How does a protein grip a surface where greasy side chains, small polar groups and charged lysines lie close together? Covering it means displacing water, and each polar group that loses water needs a new partner. This is the problem posed by a site made of strands and loops on serine O-acetyltransferase from Bacillota.

The target sequence: MSIKTGIFIPINTFGKGLALPHYGTIIVNGSARFGDYCVIQAGVNVSANVHGGNYVYLAPGAKINENLTIADHVIVGSNCVVTHSVEHEGCTLAGVPAKKISDKGFYR

The starting binder, a nanobody: QVQLQESGGGLVQAGGSLRLSCVASGRSISDDLVVWFRQAPGKERKFVAAILDGRTAYAESVKGRFTISRDNAKNTVHLQMNSLKPEDTAVYYCHSLDVYRGEQYWGKGTQVTVSS

The two are predicted to dock like this:
Amino acid sequence: MSIKTGIFIPINTFGKGLALPHYGTIIVNGSARFGDYCVIQAGVNVSANVHGGNYVYLAPGAKINENLTIADHVIVGSNCVVTHSVEHEGCTLAGVPAKKISDKGFYR
Amino acid sequence: QVQLQESGGGLVQAGGSLRLSCVASGRSISDDLVVWFRQAPGKERKFVAAILDGRTAYAESVKGRFTISRDNAKNTVHLQMNSLKPEDTAVYYCHSLDVYRGEQYWGKGTQVTVSS
Repeated sequence: MSIKTGIFIPINTFGKGLALPHYGTIIVNGSARFGDYCVIQAGVNVSANVHGGNYVYLAPGAKINENLTIADHVIVGSNCVVTHSVEHEGCTLAGVPAKKISDKGFYR
Repeated sequence: QVQLQESGGGLVQAGGSLRLSCVASGRSISDDLVVWFRQAPGKERKFVAAILDGRTAYAESVKGRFTISRDNAKNTVHLQMNSLKPEDTAVYYCHSLDVYRGEQYWGKGTQVTVSS
């Protein structure tokens, strides 16, 4: 069985308080670095050299391309593909490629 | 139990119009990110349009032809599809994301077939 059928989140890629609300496949590259209190849903793929802030919500099926940053309190919408850095804090992204659709951010 | 039900699909000639509806039951989707996806046979589901907080986003291939809208009183999201092309032929799925409960919901889909 391939390790890709389960959860692969390497050590030190996320800070404290990471939540995984639902069972499912998650693949995170070992060079990714996110802050505290993030949420990762099933079907998420995070590529190399992604730097995310605190309180980032990765909705089901979200794909994060390599070599980019994501600001604090960003919601990456379902099946969204993030192809460029997200510099605005406290927003929701949707679509392929991802674009800001709302100033609604993720706060726990 | 939360359910999404799509309707309004069918067979239409190129250049025609259809209006899809997605009716939710079991909870309000007024605060959800709601997305229409479509899937042609043998292909992956592709993003079509999204709505949140009265703001919208569209795939480039449908911009100017499709309009997503929300009727919160009826717990319904619509997709108005104008100037339809054979390439728009697909099953159209409604998807709703409840961020704070960590839940997602999918409808069963409605077939749209555009004949030349």

All structures and binding outcomes here are computer predictions, not measurements. Residues are numbered sequentially along each chain, not by an antibody scheme. Each round makes one mutation in the reference, the best binder so far.

The binder's Leu97, in CDR3, rests against target Ala59. How does L97E look for binding? Very poor: predicted binding deteriorates sharply. No reliable pose emerges, probably because a carboxylate is costly to bury against a nonpolar neighbour.

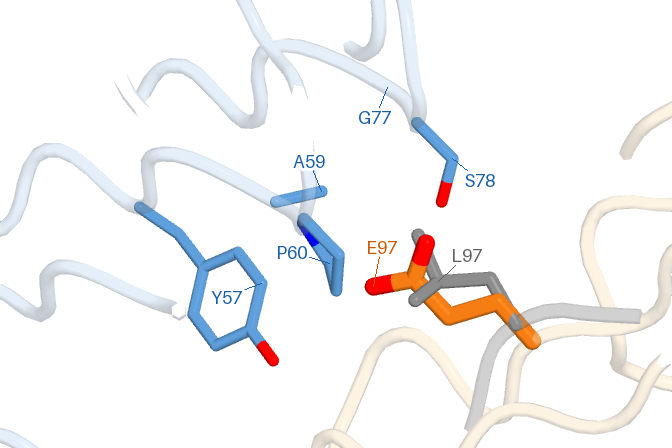
L97E overlaid on the earlier pose near target Tyr57, Ala59 and Pro60, with the old side chain gray, the new one orange and target residues blue. Dashes in these pictures mark polar contacts in a single prediction; the text follows the consensus of the predictions, so the two can differ.

In CDR2, Asp53 hydrogen-bonds to target Ser102 and forms a salt bridge with target Lys104. Any binding penalty from D53Q? Yes, a heavy one is predicted, and the complex becomes uncertain. Glutamine can still hydrogen-bond, so the missing charge or the extra length is the likely cause.

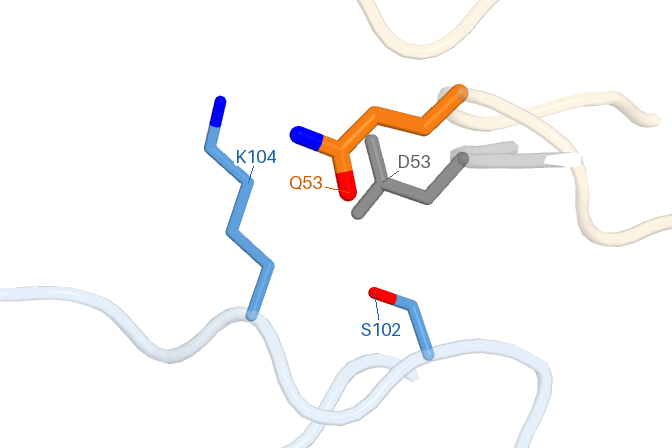
D53Q beside target Ser102 and Lys104.

Nearby, the binder's Arg55 lies against target Ile101 and pairs with target Asp103. Would you expect R55Y to loosen the binder's hold? Yes, the modelled hold loosens greatly, leaving no dependable pose. A stiff, neutral ring presumably cannot replace a flexible chain with a charged tip.

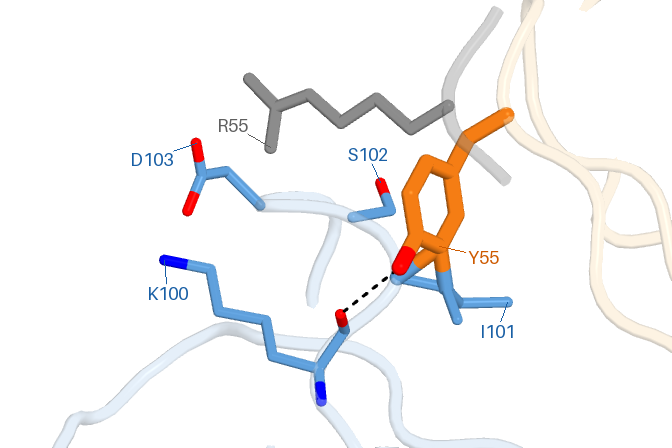
R55Y near target Ile101 and Asp103.

His95, in CDR3, both touches and hydrogen-bonds to target Ser78. Would H95L be expected to raise or lower binding? Lower it, most likely by a lot. The binder cannot be placed with confidence, perhaps because leucine offers neither a flat ring nor a polar partner for the serine.

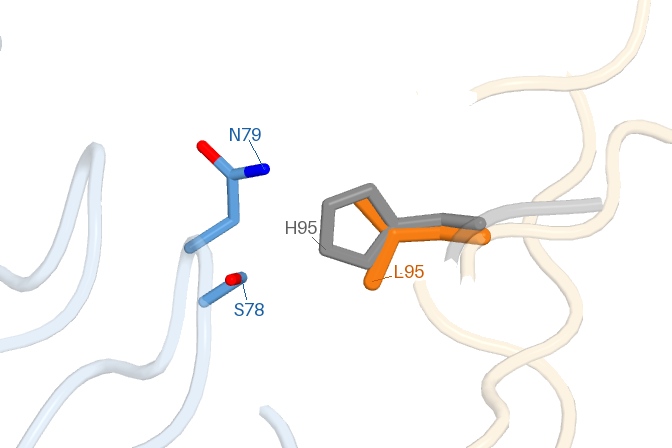
H95L beside target Ser78 and Asn79.

Asp31, in CDR1, meets target Lys104 through a backbone hydrogen bond. If we introduce D31E, should we expect the binder to improve? Yes, improvement is predicted, and this becomes the reference. Glu31 forms a salt bridge with that lysine, plausibly because one more methylene brings its charge within reach. The binder's His95 also gains contact with target Pro60, and its Tyr100 with target Lys104.

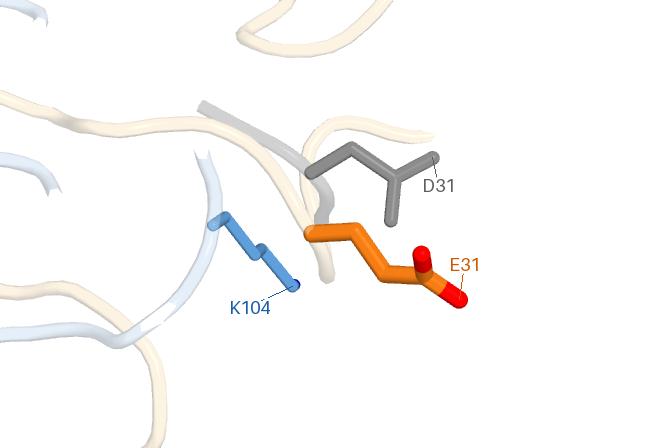
D31E with target Lys104.

In CDR3, Gln104 hydrogen-bonds to target Gln41 and leans on both that residue and target Pro60. How does Q104W look for binding? Much worse, by prediction. Tryptophan keeps those contacts, and the binder's His95 gains a hydrogen bond to target Ser78. However, His95 leaves target Pro60, and framework Phe47 leaves target Asn79 and Val96. The bulky ring may shift the whole binder.

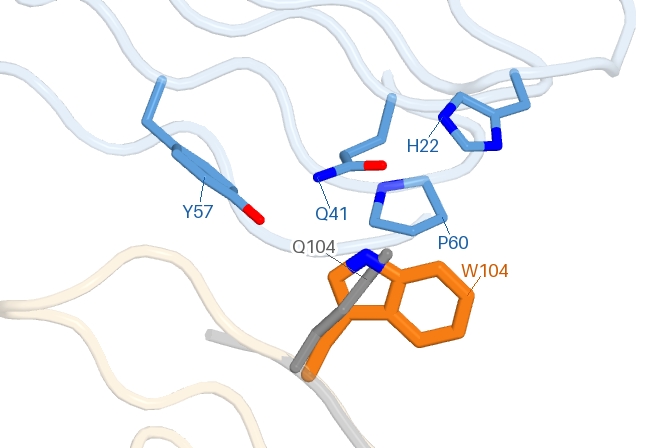
Q104W among target His22, Gln41, Tyr57 and Pro60.

The binder's Ala57, in CDR2, touches only target Ala94. Any binding penalty from A57I? None; the prediction is a bonus, and the mutation joins the reference. Ile57 reaches target Ala94, Lys99 and Ile101, while the binder's Leu33 also settles against Ile101. The larger branched side chain seems to fill out a hydrophobic cluster.

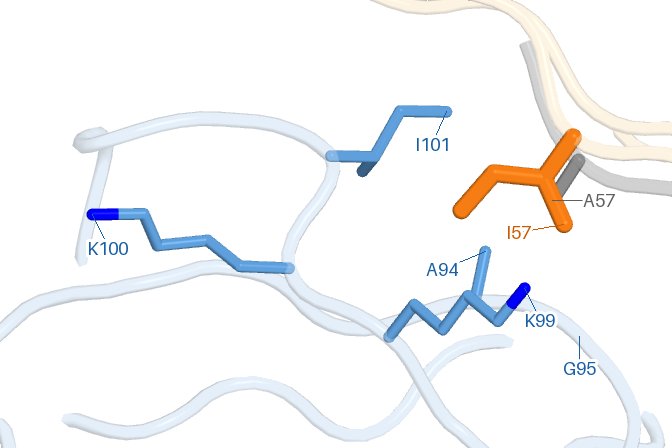
A57I near target Ala94, Lys99 and Ile101.

That Leu33 sits in CDR1, with target Ile101 as its partner. Would you expect L33Y to loosen the hold? Yes, the computed hold weakens drastically. No convincing complex forms, which suggests that a space suited to leucine cannot take a long ring tipped with a hydroxyl.

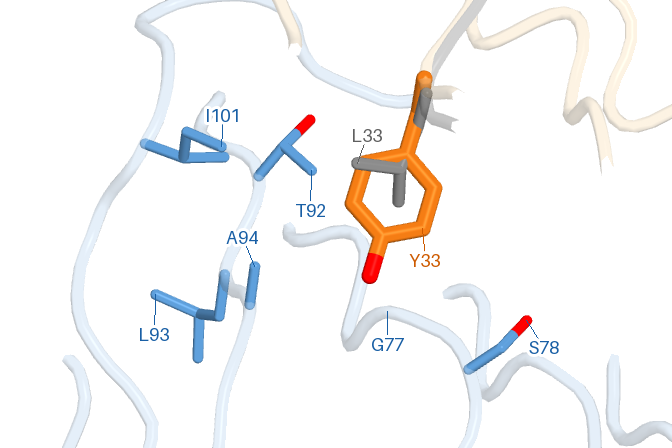
L33Y near target Thr92, Ala94 and Ile101.

In the current reference, the binder's Leu97 lies against target Tyr57. In this setting, would L97E be expected to raise or lower binding? Lower it, most likely steeply. Glu97 keeps the contact and hydrogen-bonds to the tyrosine, and the binder's Glu31 regains a backbone bond to target Lys104, but its Gln104 loses the bond to target Gln41. The new bonds apparently cannot pay for stripping water from a charge.

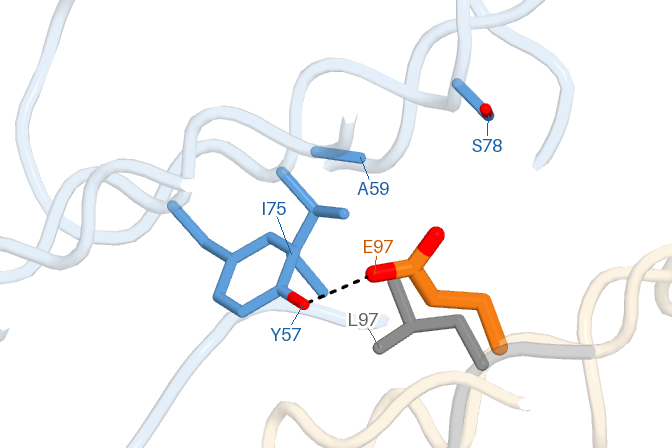
L97E near target Tyr57, Ala59 and Ile75.

So the binder keeps Leu97 against target Tyr57. If we introduce the opposite charge with L97R, should we expect improvement? No, expect a severe decline, with no trustworthy pose. Both charges fare badly here, so the position probably needs a nonpolar side chain.

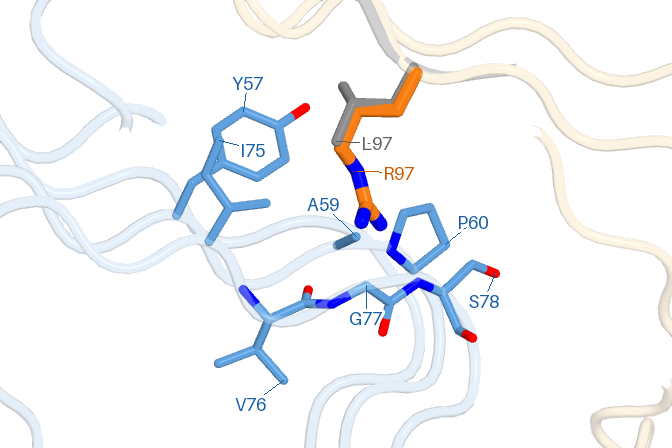
L97R overlaid on the earlier pose near target Tyr57, Ala59 and Ile75.

The binder's Asp53 still bonds to target Ser102, and it both touches and pairs with target Lys104. How does D53L look for binding? Poor: predicted binding falls a long way, and the placement is unreliable. Leucine, like glutamine, is neutral, which points to aspartate's charge as an important part of the fit.

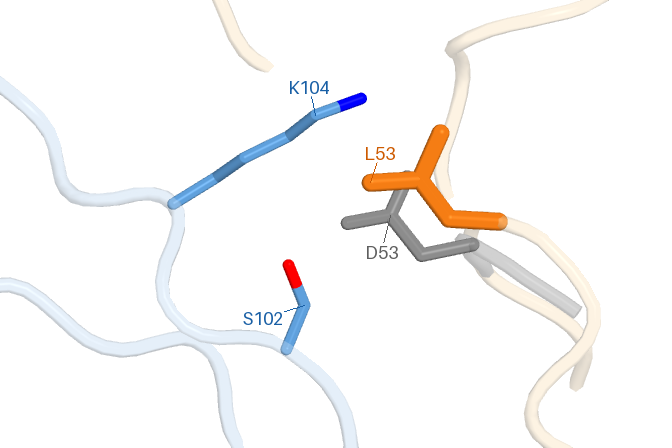
D53L overlaid on the earlier pose beside target Ser102 and Lys104.

The binder's Ile57 nestles among target Ala94, Lys99 and Ile101. Any binding penalty from I57D? Yes, a large one in the model, which finds no firm pose. Although a lysine is close by, aspartate would put a charge into what appears to be a mostly greasy pocket.

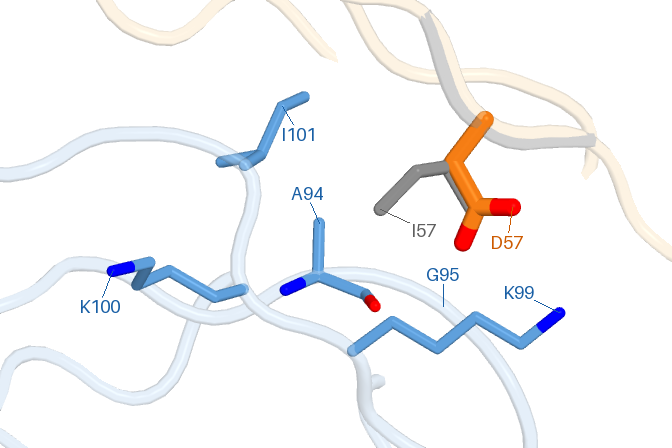
I57D overlaid on the earlier pose near target Ala94, Lys99 and Ile101.

Val99, in CDR3, contacts target Ile75 and Lys104. Would you expect V99T to loosen the hold? No, it is predicted to tighten it, and the reference takes this mutation. Thr99 stays on Ile75, but it and the binder's Tyr100 both leave target Lys104, which regains its backbone bond with the binder's Glu31. Threonine keeps valine's shape and may better suit a partly wet edge, though the contacts do not settle the reason.

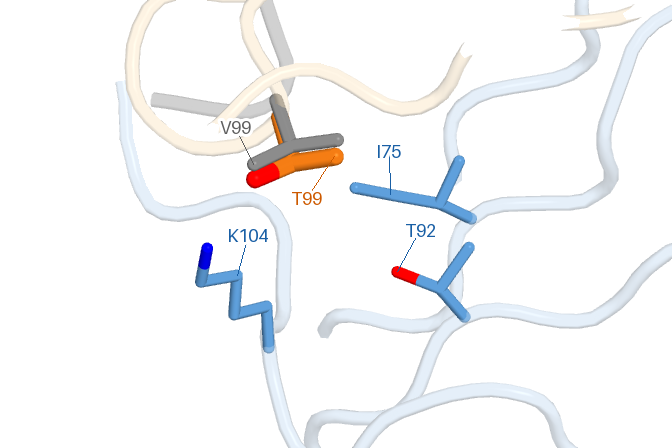
V99T near target Ile75, Thr92 and Lys104.

Val35, in CDR1, sits against target Ser78. Would V35H be expected to raise or lower binding? Lower it, most likely. His35 reaches target Gly77 as well, and the binder's Phe37, Arg45 and Asp53 pick up contacts. Yet its Phe47 loses target Asn79 and Val96, and its His95 loses target Pro60. These same losses accompany Q104W, so added bulk may again disturb how the binder sits.

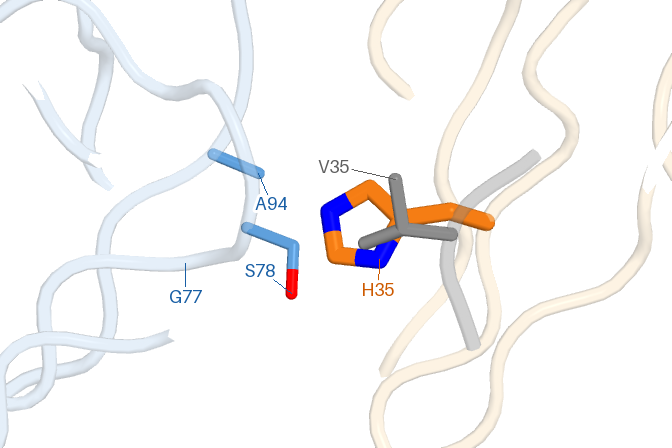
V35H near target Gly77, Ser78 and Ala94.

The binder's Arg101, in CDR3, only grazes target Phe106 and Arg108. If we introduce R101H, should we expect improvement? No, expect no meaningful change, so the reference stands. His101 just brushes Phe106, and the position probably faces mostly solvent.

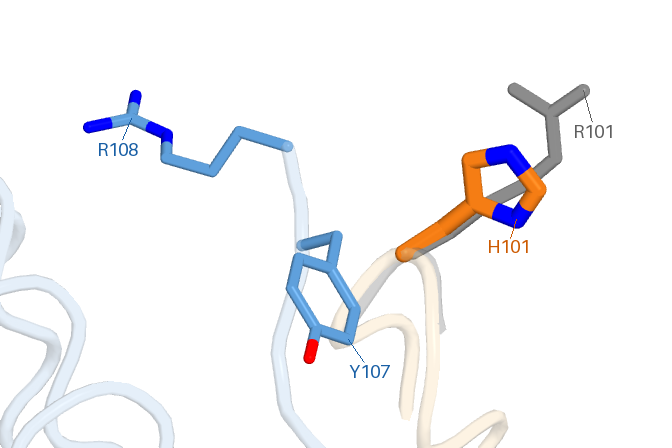
R101H near target Tyr107 and Arg108.

Back at the binder's Gln104, the partners are still target Gln41, through a hydrogen bond, and target Pro60. How does Q104D look for binding? Unremarkable, with predicted binding about the same, and the mutation is not kept. Asp104 only skims target Gln41, Tyr57 and Pro60. Glutamine's contacts thus seem dispensable, and tryptophan's trouble looks more like a matter of size.

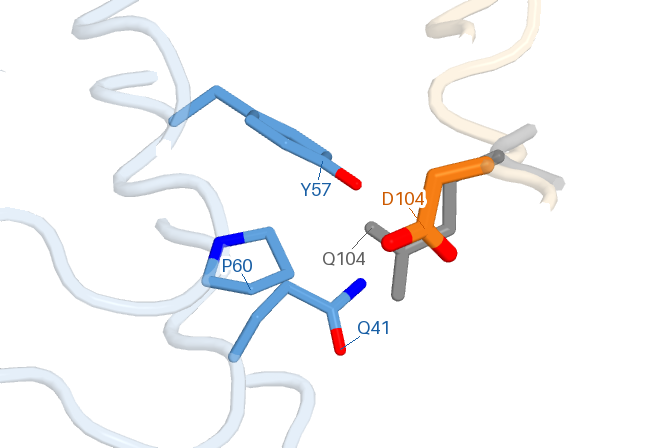
Q104D near target Gln41, Tyr57 and Pro60.

Tyr100, in CDR3, lies along target Arg108. Any binding penalty from Y100H? Essentially none is predicted, and no bonus either, so tyrosine stays. The smaller ring makes only glancing contact with target Phe106 and Arg108, suggesting that tyrosine's packing adds little.

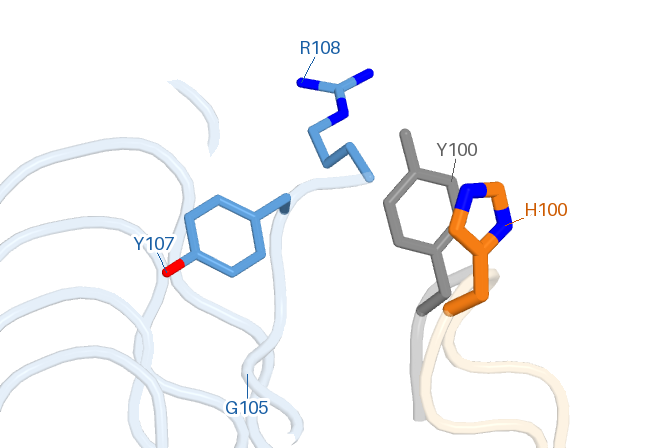
Y100H near target Tyr107 and Arg108.

With the binder's Tyr100 still on target Arg108, would you expect Y100R to loosen the hold? No, the modelled hold is about the same, and the reference is unchanged. Arg100 hardly meets target Phe106 or Arg108, and the binder's Phe47 slips off target Val96. At this apparently exposed edge, like charges can probably keep apart.

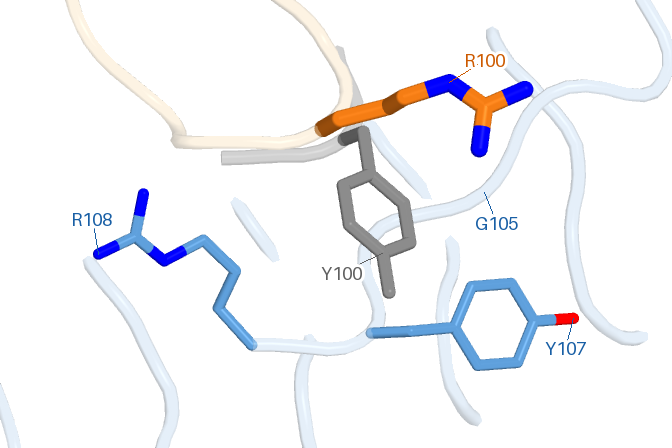
Y100R near target Tyr107 and Arg108.

Ala50, in CDR2, is only just in contact with target Ala94 and Ile101. Would A50D be expected to raise or lower binding? Lower it, most likely dramatically, and no credible pose results. Light contact need not mean spare room: aspartate probably forces both bulk and charge into the hydrophobic cluster.

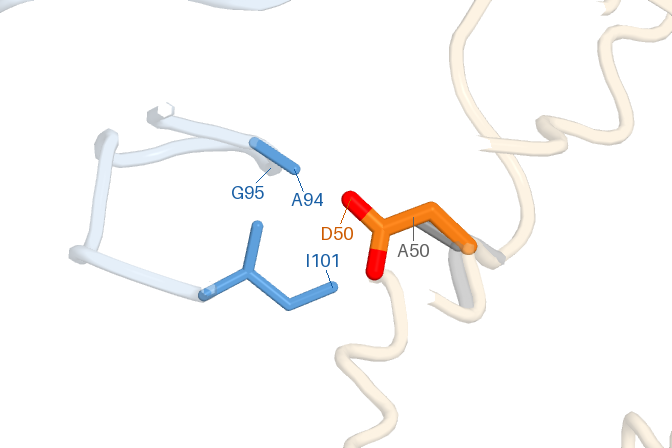
A50D overlaid on the earlier pose near target Ala94, Gly95 and Ile101.

The best design overall carries D31E, A57I and V99T. It has a confidently modelled interface and is predicted to bind far better than the start.

Its sequence: QVQLQESGGGLVQAGGSLRLSCVASGRSISEDLVVWFRQAPGKERKFVAAILDGRTIYAESVKGRFTISRDNAKNTVHLQMNSLKPEDTAVYYCHSLDTYRGEQYWGKGTQVTVSS

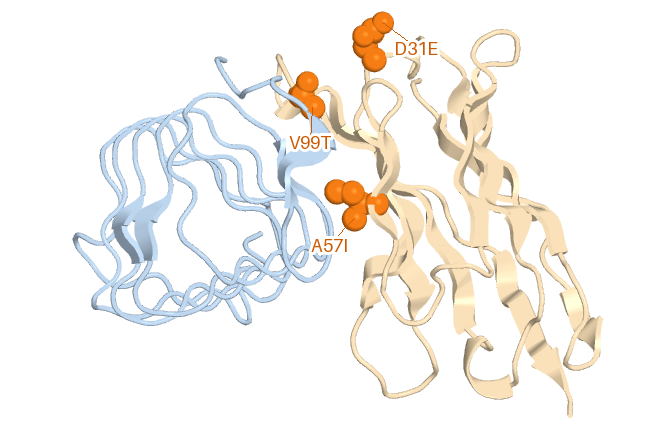
The whole final complex, with the target pale blue, the binder pale orange and side chains that differ from the start shown as orange spheres.

What, then, does this target want? The predictions favor aliphatic side chains around target Ala94 and Ile101, supplied by the binder's Leu33 and Ile57, with a small Ala50 alongside. They favor acids facing target Lys104: aspartate at binder position 53 and the longer glutamate at 31. In CDR3 they favor His95 at target Ser78 and Pro60, nonpolar Leu97 at target Tyr57, and Thr99 at target Ile75. The binder's Arg55 is worth keeping over tyrosine, although its salt bridge is absent from the final model. Its Phe37, Phe47 and Leu52 add packing but are untested.

The predictions argue against charge at binder positions 50, 57 and 97, neutral replacements at 53, and bulky rings at 33, 35 and 104. Binder positions 100 and 101 tolerate the changes tried, as does 104 when made smaller, but none of these brings a predicted gain.